# Tuning a minibinder against a Spirurina UBP-type domain

The target was a UBP-type domain-containing protein from Spirurina.

Target sequence: MLATTSRFPDNHLAMHTVVPLPECPHLSEVREVPPEGVNAQAHCSECGSALEQWVCLTCYQVNCSRYIEGHAVHHQIRTRHPMVLSLSDFSVWCYQCESYVHNEILFPAKNSAHISKFGVPAMEARTVLGSPGE

Starting minibinder: QYELPDDKGNVQFIFEIIDKKEGKIRRASVIVVNGRLQIIPMASYDFKLKRLSKEEELTKEEIEQIIEIVEELLKNGLPPNRIPFFLP

All structures and binding effects here were inferred by computation rather than observed in experiments.

## The C-terminal loop and the first strand

Relative to the starting design, P84Y was predicted to make a far poorer binder. Pro84, in the binder's C-terminal loop, had rested against the target's Trp93 and Tyr100, and the mutant could not be placed on the target with any confidence. Proline is compact and restricts the backbone, so tyrosine may have both crowded this aromatic patch and loosened the loop.

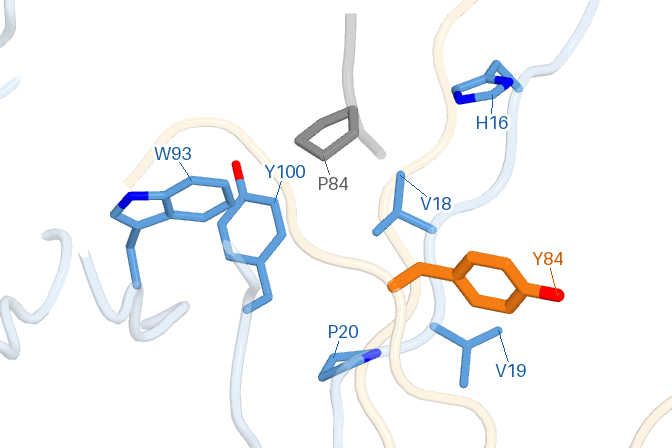
P84Y laid onto the earlier pose near Trp93 and Tyr100, with the old side chain gray, the new one orange and target residues blue. Each close-up shows one of several predicted models, with close polar atoms joined by dashes; the text goes by what most predictions agree on, which may be fewer bonds.

As modelled, I18V probably did not alter affinity. Ile18, in the binder's first strand, had touched the target's Ala14 and shared a backbone hydrogen bond with it. Valine lost the touch but kept the bond, suggesting that the backbone did the useful work. The starting design stayed in place.

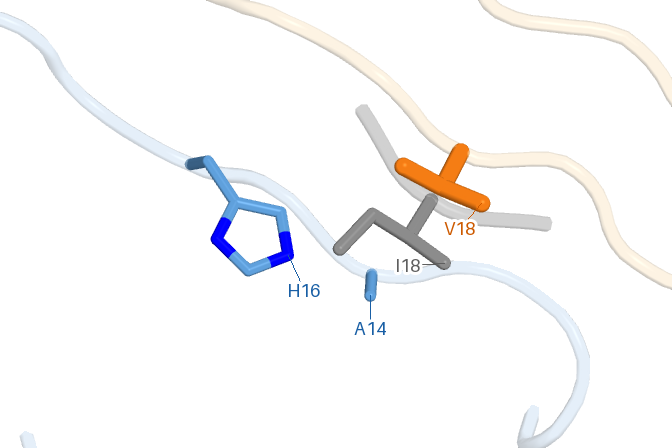
I18V beside the target's Ala14 and His16.

The predicted effect of R82S on binding was favorable, and this mutant became the best design so far. Arg82, in the C-terminal loop, had leaned on the target's His16. Serine hydrogen-bonded to that histidine and paired its backbone with the target's Thr17. The pose also moved, bringing the binder's Gln12 into a backbone pairing with the target's Val18. Removing a long, positively charged side chain may have let the loop settle better.

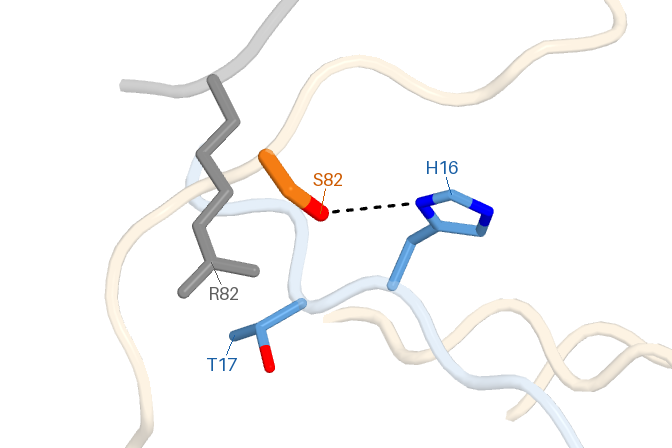
R82S with the target's His16 and Thr17.

For P80K, the computed verdict was no real change, and the swap was not kept. The binder's Pro80, in the same loop, had only grazed the target's Thr17, and lysine found no lasting partner. The pose shifted, but this position seemed to contribute little either way.

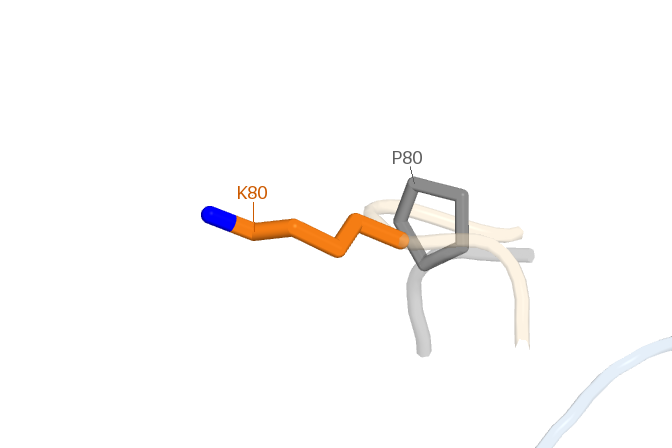
P80K with the old binder laid onto the new pose and no target residue close enough to draw.

The Q12E mutant was predicted to bind about as strongly as the best design so far. Gln12, in the binder's first strand, had hydrogen-bonded to the target's Asp89 and to the backbone of Val18. In a shifted pose, glutamate instead touched the target's Pro20, hydrogen-bonded to His102 and formed a salt bridge with Lys110. One set of contacts apparently paid for the other, and glutamine stayed.

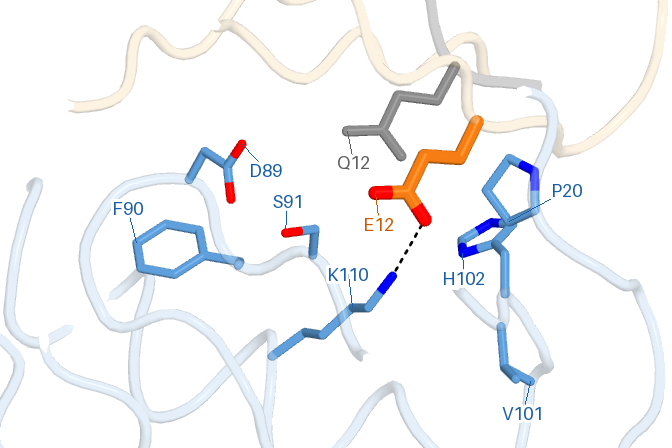
Q12E among the target's Pro20, Asp89, His102 and Lys110.

## Across the binder's sheet and neighboring loop

Compared with the best design so far, R36K gave an equivalent binder in the prediction. Arg36, in the binder's third strand, had sat close to the like charge of the target's Arg126. Lysine merely brushed the target's Met123 and Ala125, and the pose moved. The swap kept the positive charge, brought no evident benefit and was dropped.

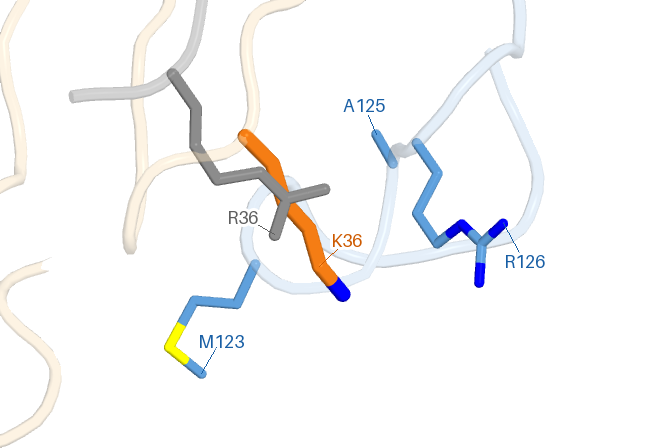
R36K near the target's Met123, Ala125 and Arg126.

F13N probably lowered affinity, according to the modelling. Phe13, in the binder's first strand, had lain across the target's Met15 and Thr17. Asparagine instead hydrogen-bonded to the backbone of the target's Val18, while the pose shifted and the binder's residues 12 and 14 lost their earlier backbone pairings. A small polar group was likely a poor substitute for a ring covering nonpolar surface.

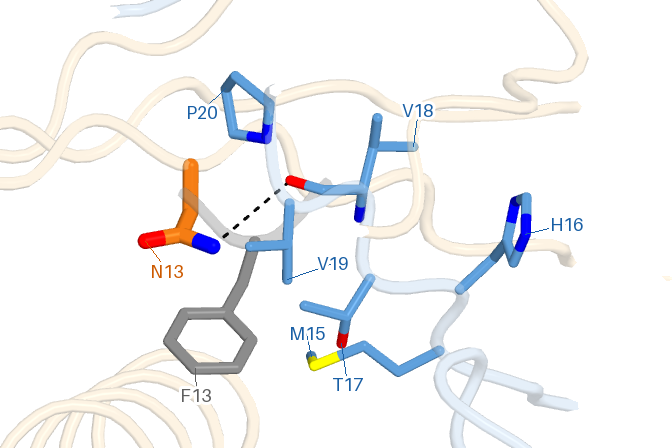
F13N alongside the target's strand, including Met15, Thr17 and Val18.

The computed effect of S82Q was neutral, so serine remained. The binder's Ser82 had hydrogen-bonded to the target's His16 and Thr17, whereas glutamine just skimmed Val18 in a shifted pose. Those bonds were therefore unlikely to be the whole explanation for the earlier gain. Being rid of arginine may have mattered more, since both uncharged replacements served.

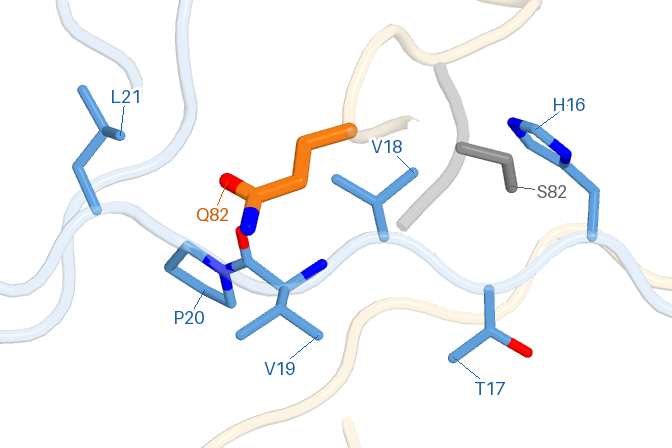
S82Q near the target's His16, Thr17 and Val18.

With V33S, predicted binding was again essentially unchanged, and the swap was set aside. Val33, in the binder's second strand, had nestled against the target's Met123 and Glu124. Serine kept only a faint touch on Met123 as the pose adjusted, which suggested that this nonpolar contact was dispensable.

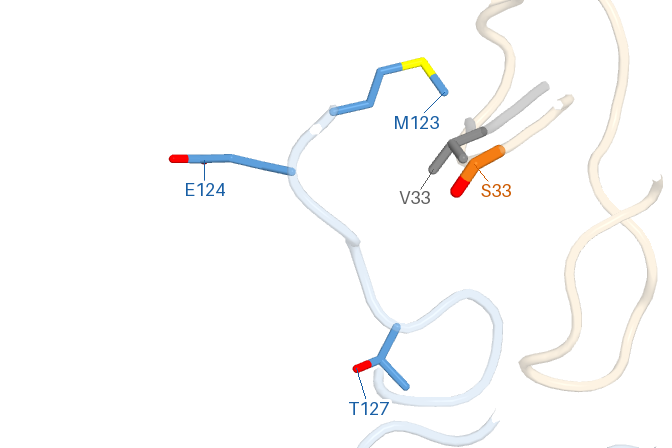
V33S beside the target's Met123 and Glu124.

## The strand pairing and the surface around target Asp89

The I14V mutant was predicted to bind more strongly than the best design so far, and it took over, carrying Ser82 with it. Ile14, in the binder's first strand, had both pressed on the target's His16 and paired with its backbone. Valine kept only the pairing. Elsewhere, the binder's Gln12 gained contacts with the target's Ser91 and Asp89 backbone, and the binder's Gln38 reached the target's Phe118. Valine suits a strand as isoleucine does, and being one carbon smaller may have let its neighbors fit better.

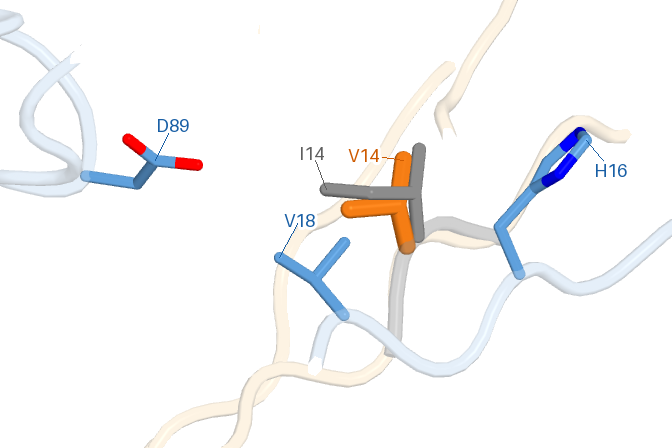
I14V with the target's His16, Val18 and Asp89.

Made on this new background, Q12E yielded a poorer predicted binder. The binder's Gln12 had been paired with the target's Val18, hydrogen-bonded to the Asp89 backbone and seated against Ser91. Glutamate kept just a trace of the Ser91 contact, and the pose shifted. Its side chain cannot donate a hydrogen bond as glutamine's can, and it may be repelled by Asp89. This time no salt bridge to the target's Lys110 appeared, which could explain why the same swap had been harmless before.

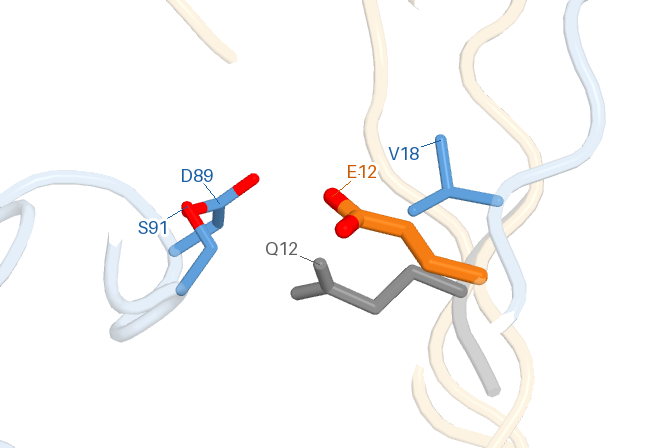
Q12E next to the target's Val18, Asp89 and Ser91.

In the modelling, V33A probably left affinity where it was. The binder's Val33 had by now come to rest on the target's Ala122, and alanine touched Met123 instead. Like serine earlier, it suggested that a smaller side chain was enough here, but valine was retained.

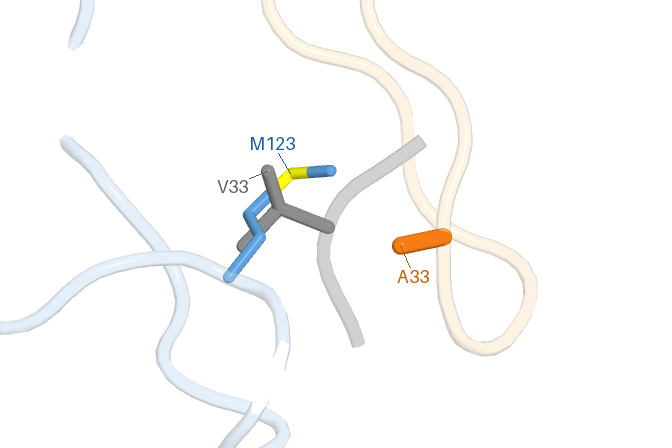
V33A by the target's Met123, with the old binder laid onto the new pose.

The predicted effect of M42A was detrimental. Met42, in the loop after the binder's third strand, had spanned the target's Glu52, Ser88 and Asp89. Alanine reached only Asp89, and the pose slipped. Methionine's long, flexible side chain can mold itself to an uneven surface, even a polar one, and a lone methyl group probably left a gap.

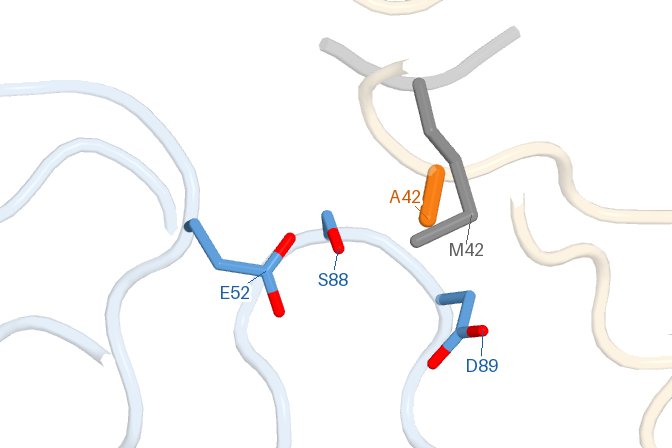
M42A against the target's Glu52, Ser88 and Asp89.

## From the target's N-terminal stretch to Glu52 and Trp93

For R26V, the prediction was weaker binding than the best design so far. Arg26, in the binder's second strand, had made only glancing contact with the target's Asn11, and valine was just as loosely associated with the target's Arg7. The pose moved, but these faint contacts do not explain the loss.

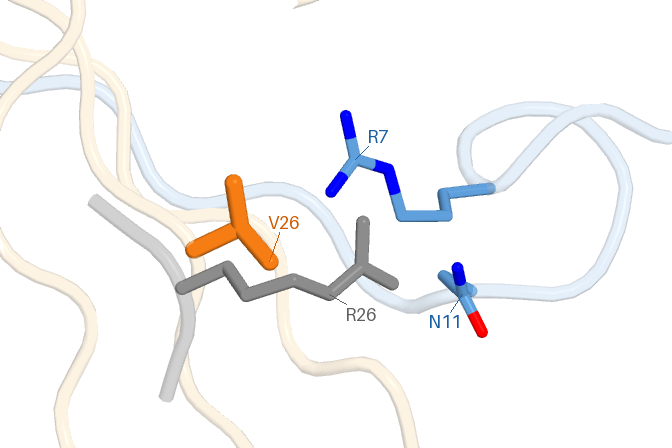
R26V near the target's Arg7 and Asn11.

The L52G mutant was also expected to bind less strongly. Leu52, in the binder's fifth strand, had tucked against the target's Glu52, Tyr67 and Ile68 while sharing a backbone hydrogen bond with Tyr67. Glycine preserved the bond but lost all the packing. The buried hydrophobic surface probably mattered, and glycine's flexibility may also have unsettled the strand.

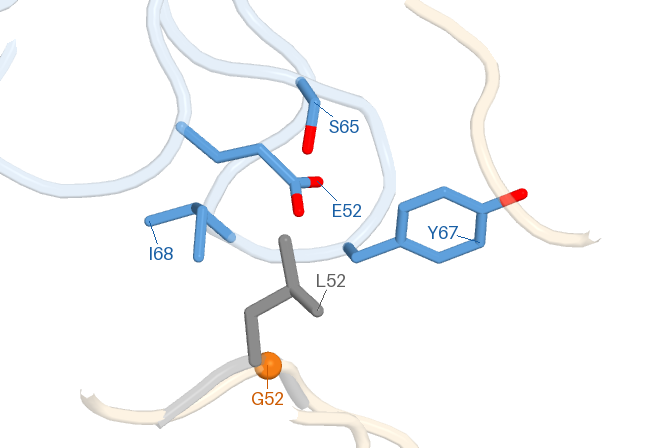
L52G facing the target's Glu52, Tyr67 and Ile68.

Against the best design so far, I83R made a poorer binder in the prediction. Ile83, in the C-terminal loop, had sat on the target's Trp93. Arginine gave that up for a hydrogen bond from its backbone to the target's His16, in a shifted pose. The tryptophan's broad ring seemed better served by a branched, nonpolar partner than by a long, charged one.

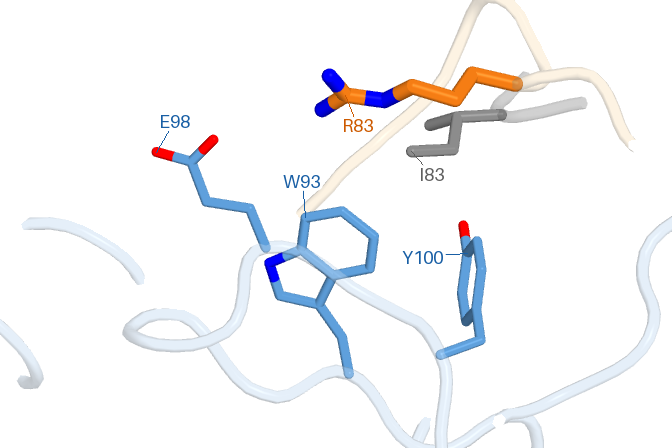
I83R near the target's Trp93, Glu98 and Tyr100.

As computed, R27A probably reduced affinity. Arg27, in the binder's second strand, had formed a salt bridge with the target's Glu52, and alanine made no consistent contact at all. Losing that charge pair was the simplest explanation. Arginine stayed, and the best design so far still carried only R82S and I14V.

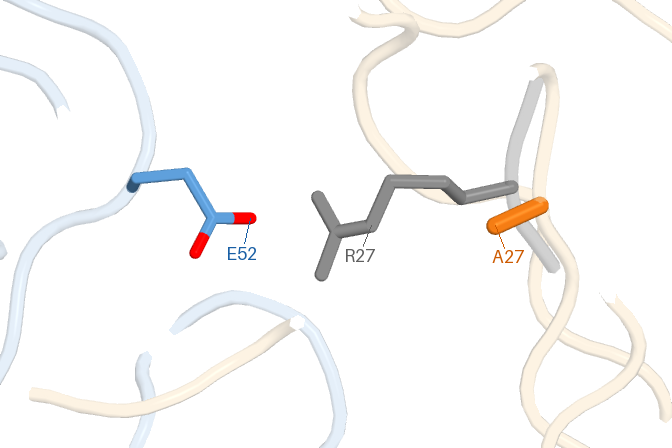
R27A opposite the target's Glu52.

## The loops near target Tyr67 and His12

The predicted effect of F86L was neutral. Phe86, near the binder's C-terminus, had leaned against the target's Tyr67. In a shifted pose, leucine met the target's Trp54 instead, and its backbone hydrogen-bonded to Tyr100. With several aromatic partners nearby, either hydrophobic side chain could apparently find a place. Phenylalanine was kept.

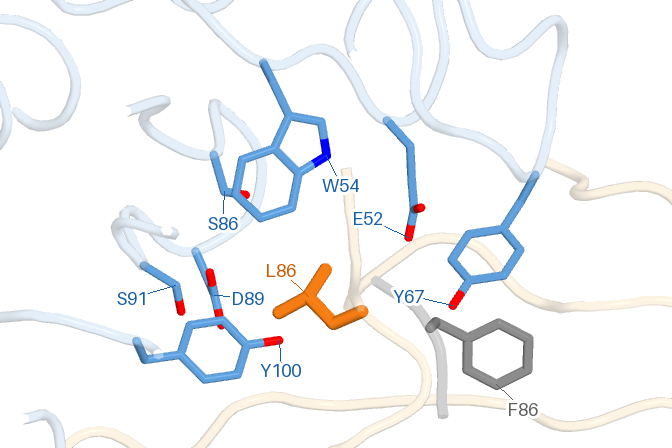
F86L among the target's Trp54, Tyr67 and Tyr100.

K20R came out with predicted binding unchanged and was not adopted. Lys20, in the loop following the binder's first strand, had rested on the target's His12, and arginine did the same. Both are long and positively charged, and the site did not appear to distinguish them.

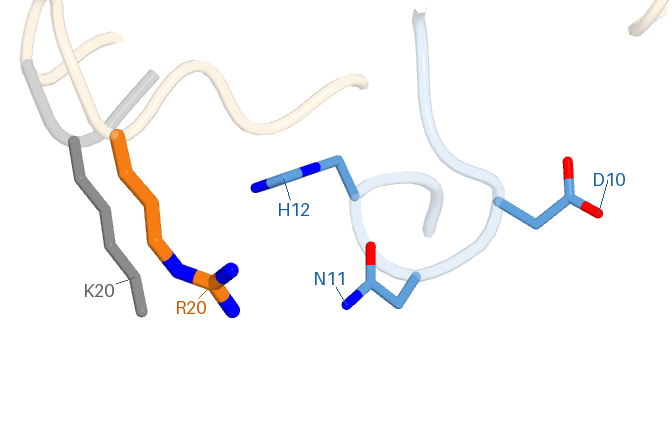
K20R beside the target's Asp10, Asn11 and His12.

## What the target wants from a binder

The best design overall carried R82S and I14V. It was predicted to bind better than the starting design, with a confidently modelled interface.

Final minibinder: QYELPDDKGNVQFVFEIIDKKEGKIRRASVIVVNGRLQIIPMASYDFKLKRLSKEEELTKEEIEQIIEIVEELLKNGLPPNSIPFFLP

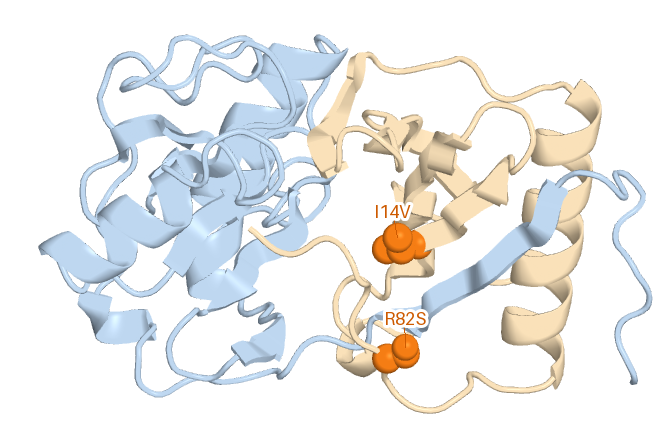
The final complex, with the target pale blue, the binder pale orange and the side chains changed from the start shown as orange spheres.

The predictions favor a binder that lays a strand alongside the target's own. In the final pose, binder residues 12, 14, 16 and 18 paired through their backbones with the target's Val18, His16, Ala14 and His12. Along that binder strand, the preference was for valine over isoleucine at 14, phenylalanine over asparagine at 13, and glutamine over glutamate at 12 once Val14 was present.

Around the target's Glu52, the predictions favor side chains with reach: the binder's Arg27 for the salt bridge, Met42 to cover the surface toward the target's Asp89, and Leu52 against the target's Tyr67 and Ile68. Cutting any of them back to alanine or glycine cost predicted affinity. The binder's Arg26 was also preferred to valine, for unclear reasons.

In the binder's C-terminal loop, the predictions favor an uncharged polar residue at 82, with Ile83 and Pro84 against the target's Trp93 and Tyr100. Arginine at 82 or 83 is best avoided, and tyrosine at 84 most of all. Binder positions 18, 20, 33, 36, 80 and 86 tolerated the swaps tried, without any predicted gain.